# Stepwise changes to a nanobody against an Excalibur calcium-binding domain-containing protein

The site addressed here poses a mixed chemical problem. Greasy and aromatic patches lie among lysines, arginines and acidic residues, so a binder must cover nonpolar surface while also satisfying charged and polar groups. The target is the Excalibur calcium-binding domain-containing protein from Actinomadura, and the binder is a nanobody. Structures and outcomes alike are computed predictions; nothing here was measured.

Target sequence: MRTSLLVIAALAASLTACGTSEEDKIVVKNLKQPGSSRTYKAVRDGAASTKREIGGYDCAKFAASIAHDVEFPAGKDLYIKACEEGQKQVD

Starting nanobody: QVQLQESGGGLEQAGDSLRLSCAASGLTLSSYSLGWFRQAPGKEREFVAYIASRGGFTYYTNSVKGRFTISRDNAKNTVYLQMNSLKPEDTAVYYCARDRFPTIFFFPDDYAYWGQGTQVTVSS

The predicted pose of the binder on its target:
């Protein structure tokens, strides 16, 4: 029962810091409604919900279809990554 | 003032076709993505079809793929939903909506401006 508390604490802190930082990044902003944006987490979770409820879609093609209406403040690739990660969570 | 108006609903028999229209005033529809949604009695409003502002991207819920087609006519500032091979489970009030945030999805919460709806009833 004397599992090293330092090893567990270090692992937990490392995982928490990494995941929390990326998940909170703003990856898409609405150019037609200033102040409206979505985080990496919101895009990923929304894509998972969409695939679960109504089916999958091509994240890159969709991103291209909205590119004139939005800004990708962390790059289009990060938006697509979040979308694809969400869809991978659903078989 | 932005307003969306659906039309073309009615009473149909299973297997019939019907075309719904969504016309706008106060905005140019070709600049916006639009969604069609429907709400059956006692159910939540659900996604039916989506058309992007550009690039020809469309998307359909699984239950209507191959039967429904969304399209736009920019000269008439109108978006259409062509509904073929109607089934009793297609019975609902149909709404068009303009995106609030052209993003992620296909959920009602992502849409800002809604029409008042048009009733489609399909008897067996």
């Amino acid at each position: 029962m004397r599992t090293s508390l330092l090893v567990i604490a270090a692992l937990a802190a490392s995982l928490t810091a990494c995941g929390t930082s990326e998940e909170d990044k703003i990856v898409v902003k609405n150019l037609k409604q200033p102040g409206s944006s979505r985080t990496y987490k919101a895009v990923r979770d929304g894509a998972a919900s969409t695939k679960r409820e109504i089916g999958g879609y091509d994240c890159a093609k969709f991103a291209a279809s909205i590119a004139h209406d939005v800004e990708f403040p962390a790059g289009k690739d990060l938006y697509i990554k979040a979308c694809e990660e969400g869809q991978k969570q659903v078989d | 003032q932005v307003q969306l108006q659906e039309s073309g609903g009615g009473l149909e028999q299973a297997g019939d076709s019907l075309r719904l229209s969504c016309a706008a005033s106060g905005l140019t529809l070709s600049s916006y993505s639009l969604g069609w949604f429907r709400q059956a009695p006692g159910k939540e409003r659900e996604f039916v079809a989506y058309i992007a502002s550009r690039g020809g991207f469309t998307y359909y819920t699984n239950s209507v793929k191959g039967r429904f087609t969304i399209s736009r006519d920019n000269a008439k500032n109108t978006v259409y939903l062509q509904m073929n091979s109607l089934k009793p489970e297609d019975t609902a009030v149909y709404y068009c909506a303009r995106d609030r945030f052209p993003t992620i999805f296909f959920f009602p919460d992502d849409y800002a401006y809604w029409g008042q709806g048009t009733q489609v009833t399909v008897s067996s």

Residues are numbered sequentially along each chain, not by an antibody scheme. On the target, V28, I54, F62, I66 and V70 offer nonpolar surface, K32, R38 and K61 carry positive charge, and E53 and D69 are acidic. In the starting model, the binder's CDR3 supplied a run of aromatic residues, its CDR2 lay near target F62 and H68, and its D110 formed a salt bridge with target R38. At each step, changes were made to the parent, the best design so far.

## Step 1: F101→P

The change was F101→P in CDR3. F101 had lain against target V28, K29, N30, S36, S37 and R38. The variant came out behind in the prediction, and the parent was kept. P101 could not be placed reliably, so no new contacts can be described. Proline's rigid ring may not suit the backbone here.

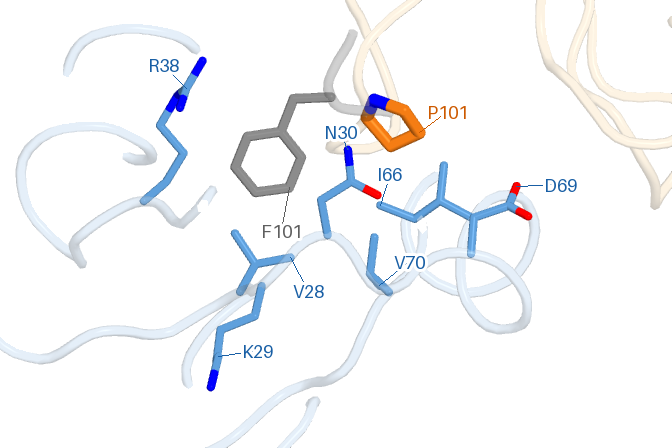
Close-up of F101→P, laid onto the earlier design's pose, with the old side chain gray, the new one orange and target residues including V28, K29, N30 and R38 blue. The close-ups each come from a single predicted structure, whose polar contacts are dashed; a bond that most other predictions lack is treated as absent in the text.

## Step 2: R100→Q

R100→Q changed the CDR3 residue whose backbone hydrogen-bonded to target N30 and whose side chain rested on target Q33. This was predicted to be neutral, and the parent stayed. Q100 kept both contacts, while F107 gained G46 and F106 lost Y57. The backbone bond does not depend directly on the side chain, which probably explains the tolerance.

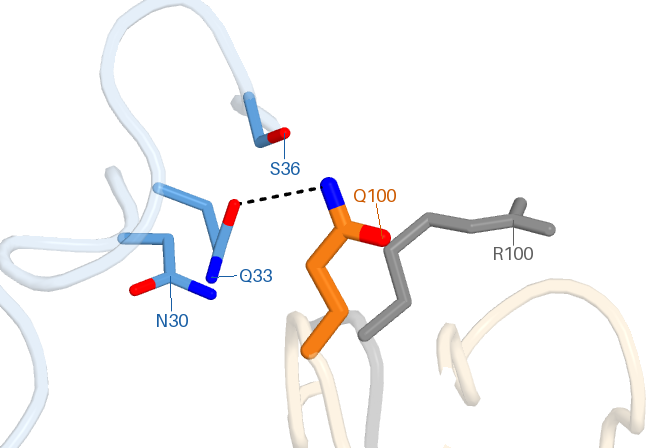
Close-up of R100→Q with target residues N30, Q33 and S36.

## Step 3: F57→R

In CDR2, F57→R replaced an aromatic ring that had covered target K61, F62 and S65. The prediction showed no clear difference, so the change was not carried forward. R57 still touched K61 and S65, although it placed like charge near K61. Y59 gained contact with F62 but lost its hydrogen bonds to the backbone of I54 and G55, and F106 lost Y57. The nonpolar part of arginine's long chain may have offset the unfavorable charge.

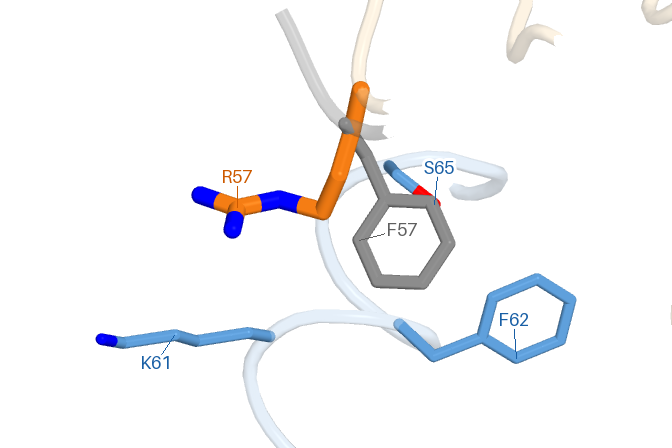
Close-up of F57→R with target residues K61, F62 and S65.

## Step 4: S31→G

S31→G removed a small CDR1 side chain from a residue whose backbone hydrogen-bonded to target K32. The change was predicted to be neutral, and the parent remained. G31 kept the same backbone bond, which likely made the serine side chain dispensable.

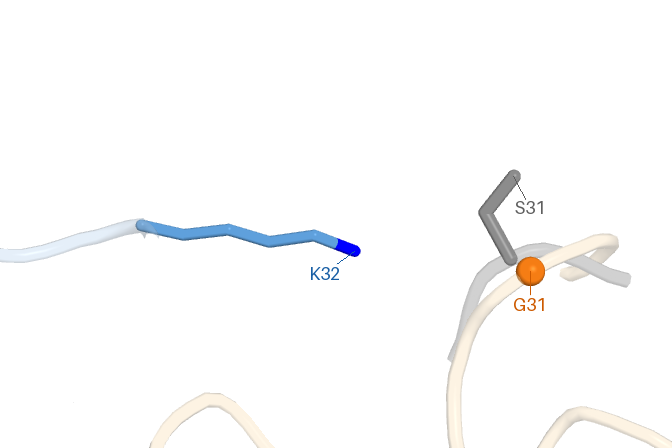
Close-up of S31→G with target residue K32.

## Step 5: S53→M

S53→M exchanged a small polar CDR2 residue, hydrogen-bonded to target D69, for a larger nonpolar one. It was expected to hurt, and the parent was retained. M53 had no dependable placement. Methionine's side chain cannot replace serine's hydroxyl as a hydrogen-bond partner for the acid, a plausible reason for the loss.

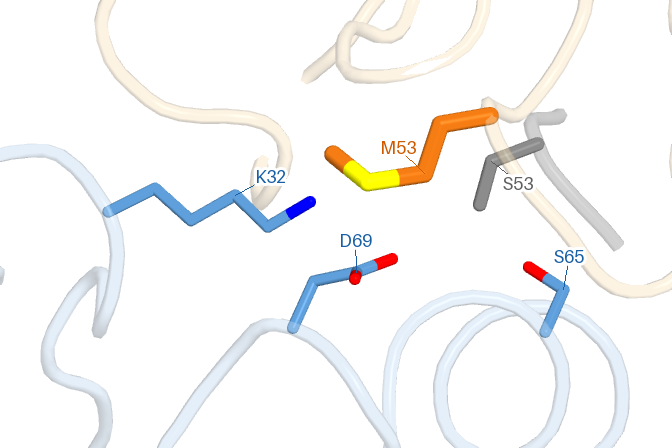
Close-up of S53→M with target residues K32, S65 and D69.

## Step 6: Y32→G/F57→T/F101→Q

Three changes were made together. Y32 had rested on target K32, F57 on K61, F62 and S65, and F101 on V28, K29, N30, S36, S37 and R38. The combination was predicted to be neutral and was not adopted. G32 made only slight contact with D69, T57 kept S65, and Q101 grazed N30, S36, S37 and R38. The S31 backbone bond to K32 and the Y59 bonds to the backbone of I54 and G55 disappeared. Y59 gained F62, N62 gained I54, and K65 gained a hydrogen bond to the I54 backbone. These gains may have balanced the losses, but the individual effects cannot be separated.

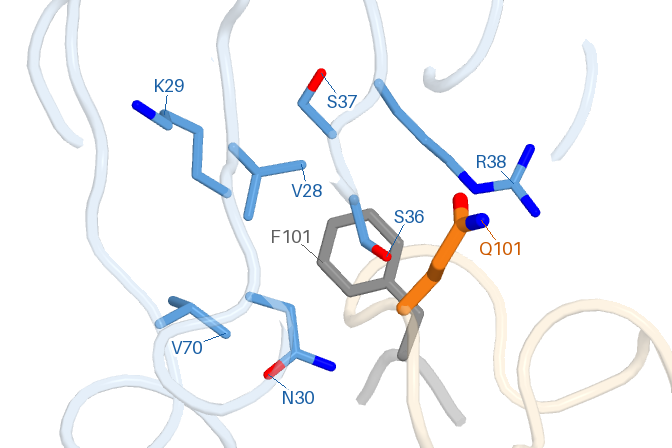
Close-up of F101→Q with target residues V28, K29, N30, S36, S37, R38 and V70.

## Step 7: Y50→F/A52→R/P102→A

Y50 had touched target F62, A52 had made only slight contact with S65, and P102 had lain against N30, I66 and V70. The triple change came out behind in the prediction, leaving the parent in place. None of the new side chains was placed reliably, so the contacts offer no explanation and no single change can be blamed.

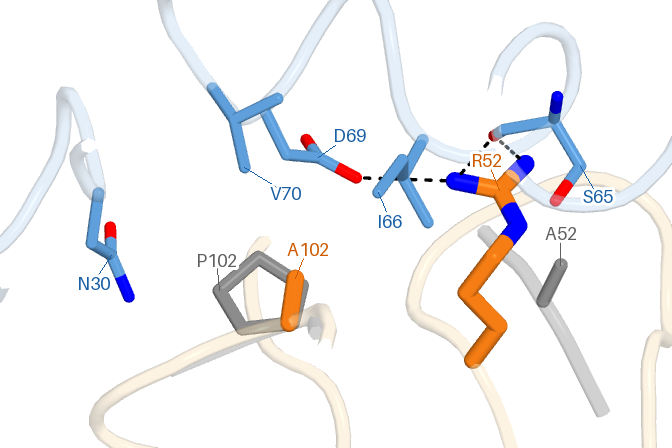
Close-up of P102→A and A52→R with target residues N30, S65, I66, D69 and V70.

## Step 8: Y50→R/R54→P/F57→W

All three changes fell in CDR2. Y50 had touched target F62, R54 had rested on H68, and F57 had covered K61, F62 and S65. Together they were predicted to be deleterious, and the parent was kept. The model gave no trustworthy position for any replacement. The cause stays open, though R54→P did remove a positive charge.

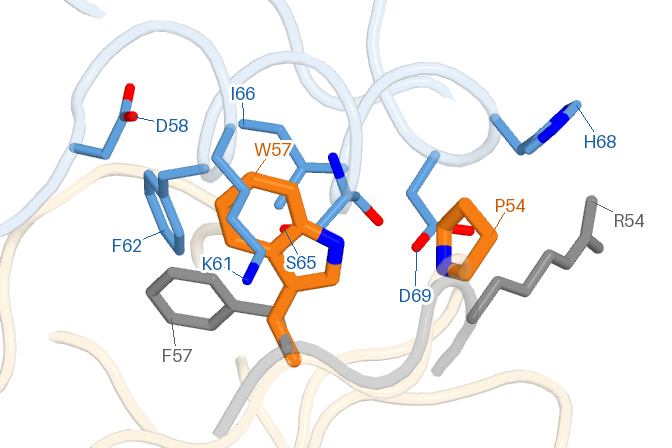
Close-up of F57→W and R54→P, laid onto the earlier design's pose, with target residues including K61, F62, H68 and D69.

## Step 9: F57→L/F105→S/F107→R

F57 had covered target K61, F62 and S65, F105 had touched G46 and Y57, and F107 had lain on S49. The combination came out far ahead in the prediction, so all three changes were carried forward. L57 kept K61 and F62, S105 made slight contact with T50, and R107 had no lasting target contact. Contacts with E53 appeared from F47, T61 and N62, while Y59 lost its backbone-directed hydrogen bonds and F106 lost Y57. Trading two greasy CDR3 side chains for polar ones may have helped, but the individual contributions are unresolved.

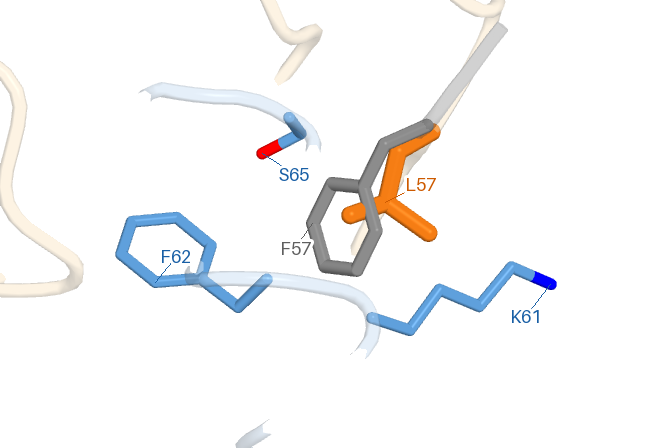
Close-up of F57→L with target residues K61, F62 and S65.

## Step 10: R54→I

R54→I replaced the CDR2 arginine that rested on target H68. It was expected to hurt badly, and the parent was unchanged. I54 still touched H68, so the listed contacts do not explain the size of the drop. Loss of arginine's charge and polarity is one possible reason.

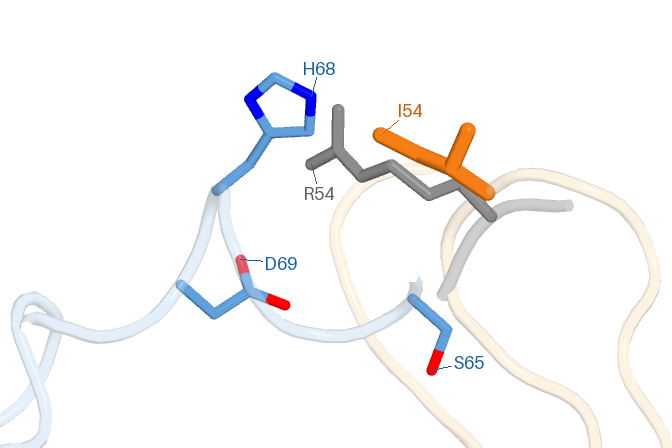
Close-up of R54→I with target residues S65, H68 and D69.

## Step 11: T103→G

T103→G altered a CDR3 residue that had only brushed target F62 and Y79. The change was expected to help, and it joined the parent. G103 formed a backbone hydrogen bond to Y79. I104 gained R38, F106 gained F62 and R107 gained S49, while N62 lost its hydrogen bonds to E53 and R100 lost its backbone bond to N30. Glycine's lack of a side chain may have allowed the closer backbone contact.

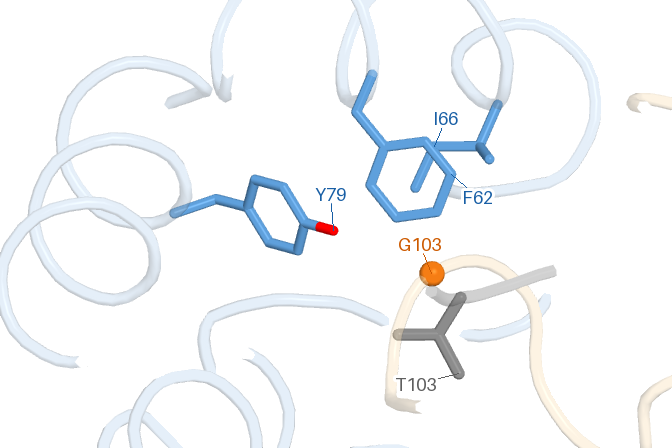
Close-up of T103→G with target residues F62, I66 and Y79.

## Step 12: Y32→W/Y59→H/F101→Q

Y32 had touched target K32, Y59 had touched I54, Y57 and F62, and F101 had covered V28, K29, N30, S36, S37 and R38. Combined, the changes were predicted to be strongly deleterious, and the parent stayed. No replacement had a reliable placement, so the drop cannot be traced to one position.

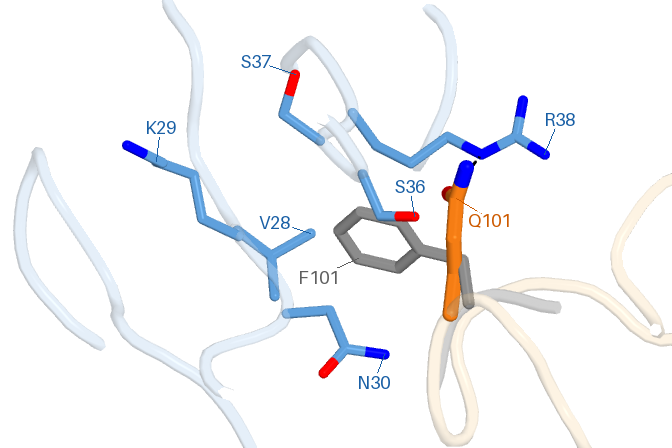
Close-up of F101→Q with target residues V28, K29, N30, S36, S37 and R38.

## Step 13: Y59→W/F106→V/R107→F

Y59 had touched target I54, Y57 and F62, F106 had covered T50, I54 and F62, and R107 had rested on S49. This set came out far behind in the prediction and was dropped. W59 kept I54 and F62, V106 touched T50 and E53, and F107 kept S49. Y50 and L57 lost F62, and G103 lost its bond to Y79, despite new contacts from P102 to N30 and I104 to F62. Valine's smaller nonpolar surface may have contributed, but the changes were not separated.

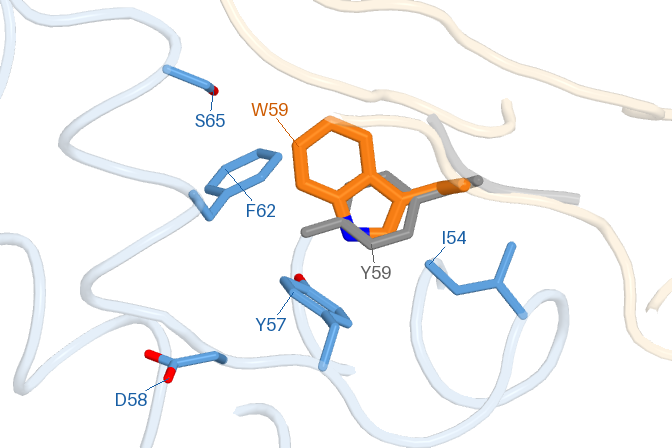
Close-up of Y59→W with target residues I54, Y57, D58, F62 and S65.

## Step 14: S53→G/L57→K/F106→S

S53 had hydrogen-bonded to target D69, L57 had covered K61, F62 and S65, and F106 had covered T50, I54 and F62. The group was expected to hurt greatly, and the parent was kept. None of the replacements could be positioned with confidence. Loss of nonpolar surface is a plausible factor, though its share is unknown.

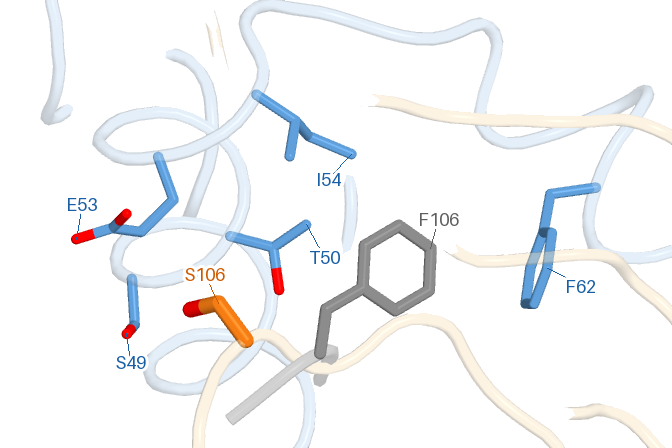
Close-up of F106→S with target residues S49, T50, E53, I54 and F62.

## Step 15: G103→M

G103→M put a long side chain where the binder's backbone had bonded to target Y79. It was predicted to be strongly deleterious, so glycine remained. M103 only skimmed R38, F62 and Y79, and the backbone bond was gone. I104 gained V43, but Y32 lost K32 and R107 lost S49. The added bulk probably interfered with the close approach.

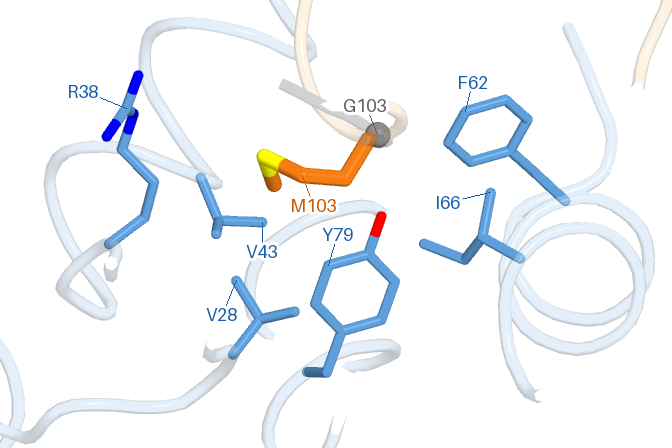
Close-up of G103→M with target residues V28, R38, V43, F62, I66 and Y79.

## Step 16: R54→Y/P102→L/S105→L

R54 had rested on target H68, P102 on I66, D69 and V70, and S105 on G46. The trio came out far behind in the prediction, and the parent held. Y54 kept H68, L102 moved to S36 and R38, and L105 touched T50 and F62. F101 lost V28, K29 and N30. New contacts included an R100 backbone bond to N30, I104 against G46, and a D110 salt bridge with R38. Which change drove the drop is unclear.

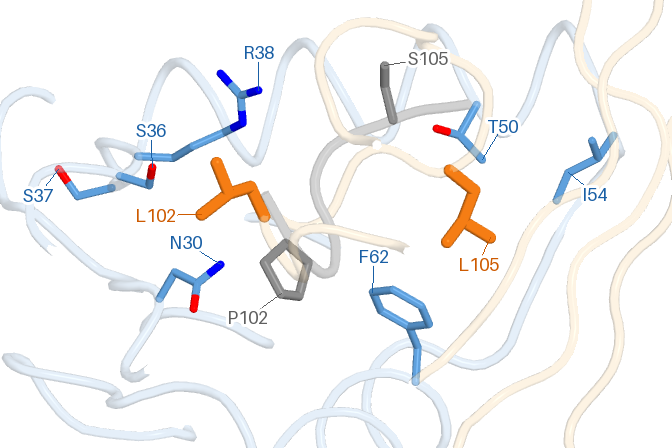
Close-up of P102→L and S105→L with target residues including N30, S36, R38, T50 and F62.

## Step 17: D110→E

D110→E lengthened an acidic CDR3 side chain that had no lasting target contact in the current parent. The change was predicted to be beneficial and was carried forward. E110 formed a salt bridge with target R38. N62 regained its backbone-to-backbone bond with E53, and R100 its backbone bond to N30, while P102 lost D69. The longer side chain, with its charge unchanged, may reach the arginine more readily.

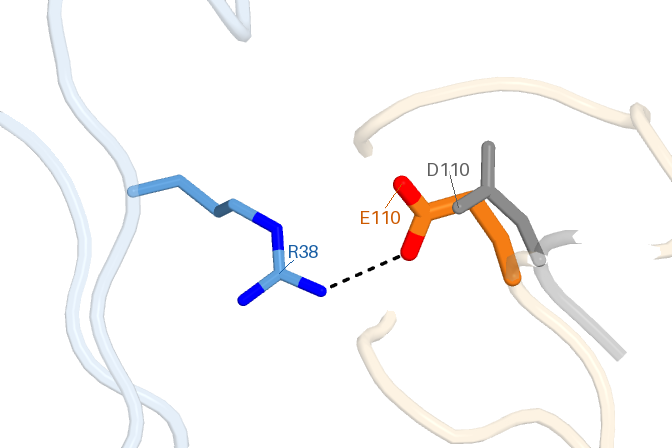
Close-up of D110→E with target residue R38.

## Step 18: S105→L

S105→L replaced the small polar residue that touched target G46. It was expected to hurt severely, and serine stayed. L105 made only slight contact with T50. F47 lost E53, whereas P102 gained N30 and D69 and I104 gained A42. A larger greasy side chain with so little target contact is a likely liability.

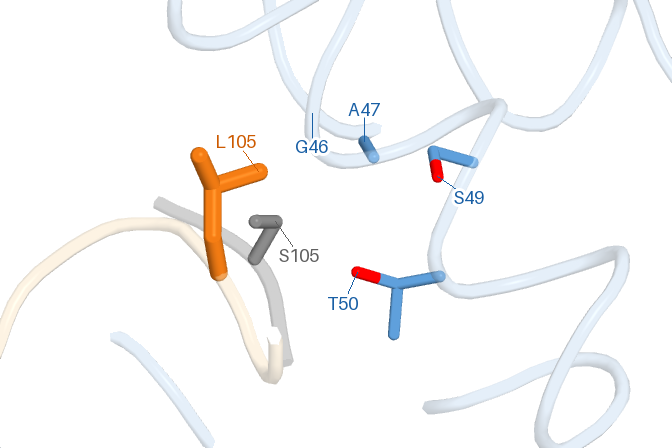
Close-up of S105→L with target residues G46, A47, S49 and T50.

## Step 19: Y32→W/F101→Y/P102→H

Y32 had touched target K32, F101 had covered V28, K29, N30, S36, S37 and R38, and P102 had rested on V70. Together the changes were predicted to be strongly deleterious, and the parent was left as it was. W32 kept K32, Y101 retained only S36 and R38, and H102 touched D69 instead of V70. T61 and N62 also lost their contacts with E53. The reduced coverage by residue 101 may have mattered, but the effects remain entangled.

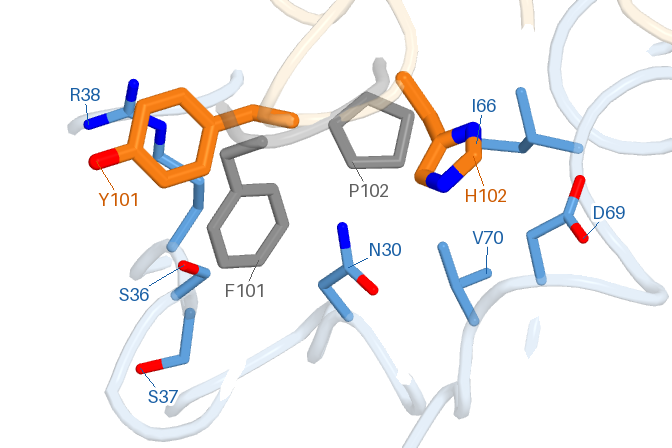
Close-up of F101→Y and P102→H with target residues including N30, S36, R38, D69 and V70.

## The final design

The overall best was the parent from step 17, carrying F57→L/T103→G/F105→S/F107→R/D110→E. It was predicted to be far better than the starting nanobody.

Final nanobody: QVQLQESGGGLEQAGDSLRLSCAASGLTLSSYSLGWFRQAPGKEREFVAYIASRGGLTYYTNSVKGRFTISRDNAKNTVYLQMNSLKPEDTAVYYCARDRFPGISFRPDEYAYWGQGTQVTVSS

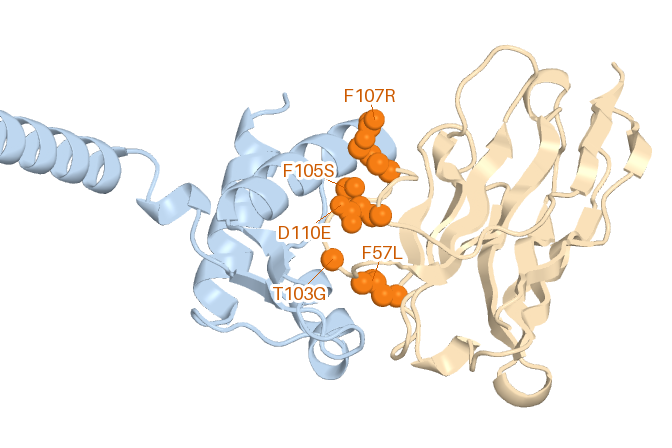
The whole final complex, with the target pale blue, the binder pale orange and the side chains that differ from the start shown as orange spheres.

## What this target wants from a binder

The predictions favor a nonpolar CDR2 and CDR3 surface over target F62 and I54, framed by specific polar contacts. L57, Y59 and F106 supply much of that surface in the final model. Replacements at 59 and 106 appeared only in losing groups, so their separate importance is unproven. F57→R alone was neutral in the starting design, so position 57 is not strictly nonpolar. F101 covers the strand around V28 to R38. Proline was unfavorable there, while glutamine gave a neutral result in one group and was part of a poor one in another.

Polar needs are more local. A small hydroxyl side chain at 53 suits D69, and arginine at 54 is favored beside H68, with isoleucine a poor substitute. Glutamate at 110 is preferred over aspartate for pairing with R38. Glycine at 103 allows a backbone bond to Y79, and serine is favored over leucine at 105. Positions 31 and 100 tolerated single changes that kept their backbone bonds.

The predictions therefore advise against bulk at 103, a large greasy residue at 105, and loss of the polar groups at 53 and 54. Changes at 32, 50 and 102 were tested only in groups, so advice there should stay tentative.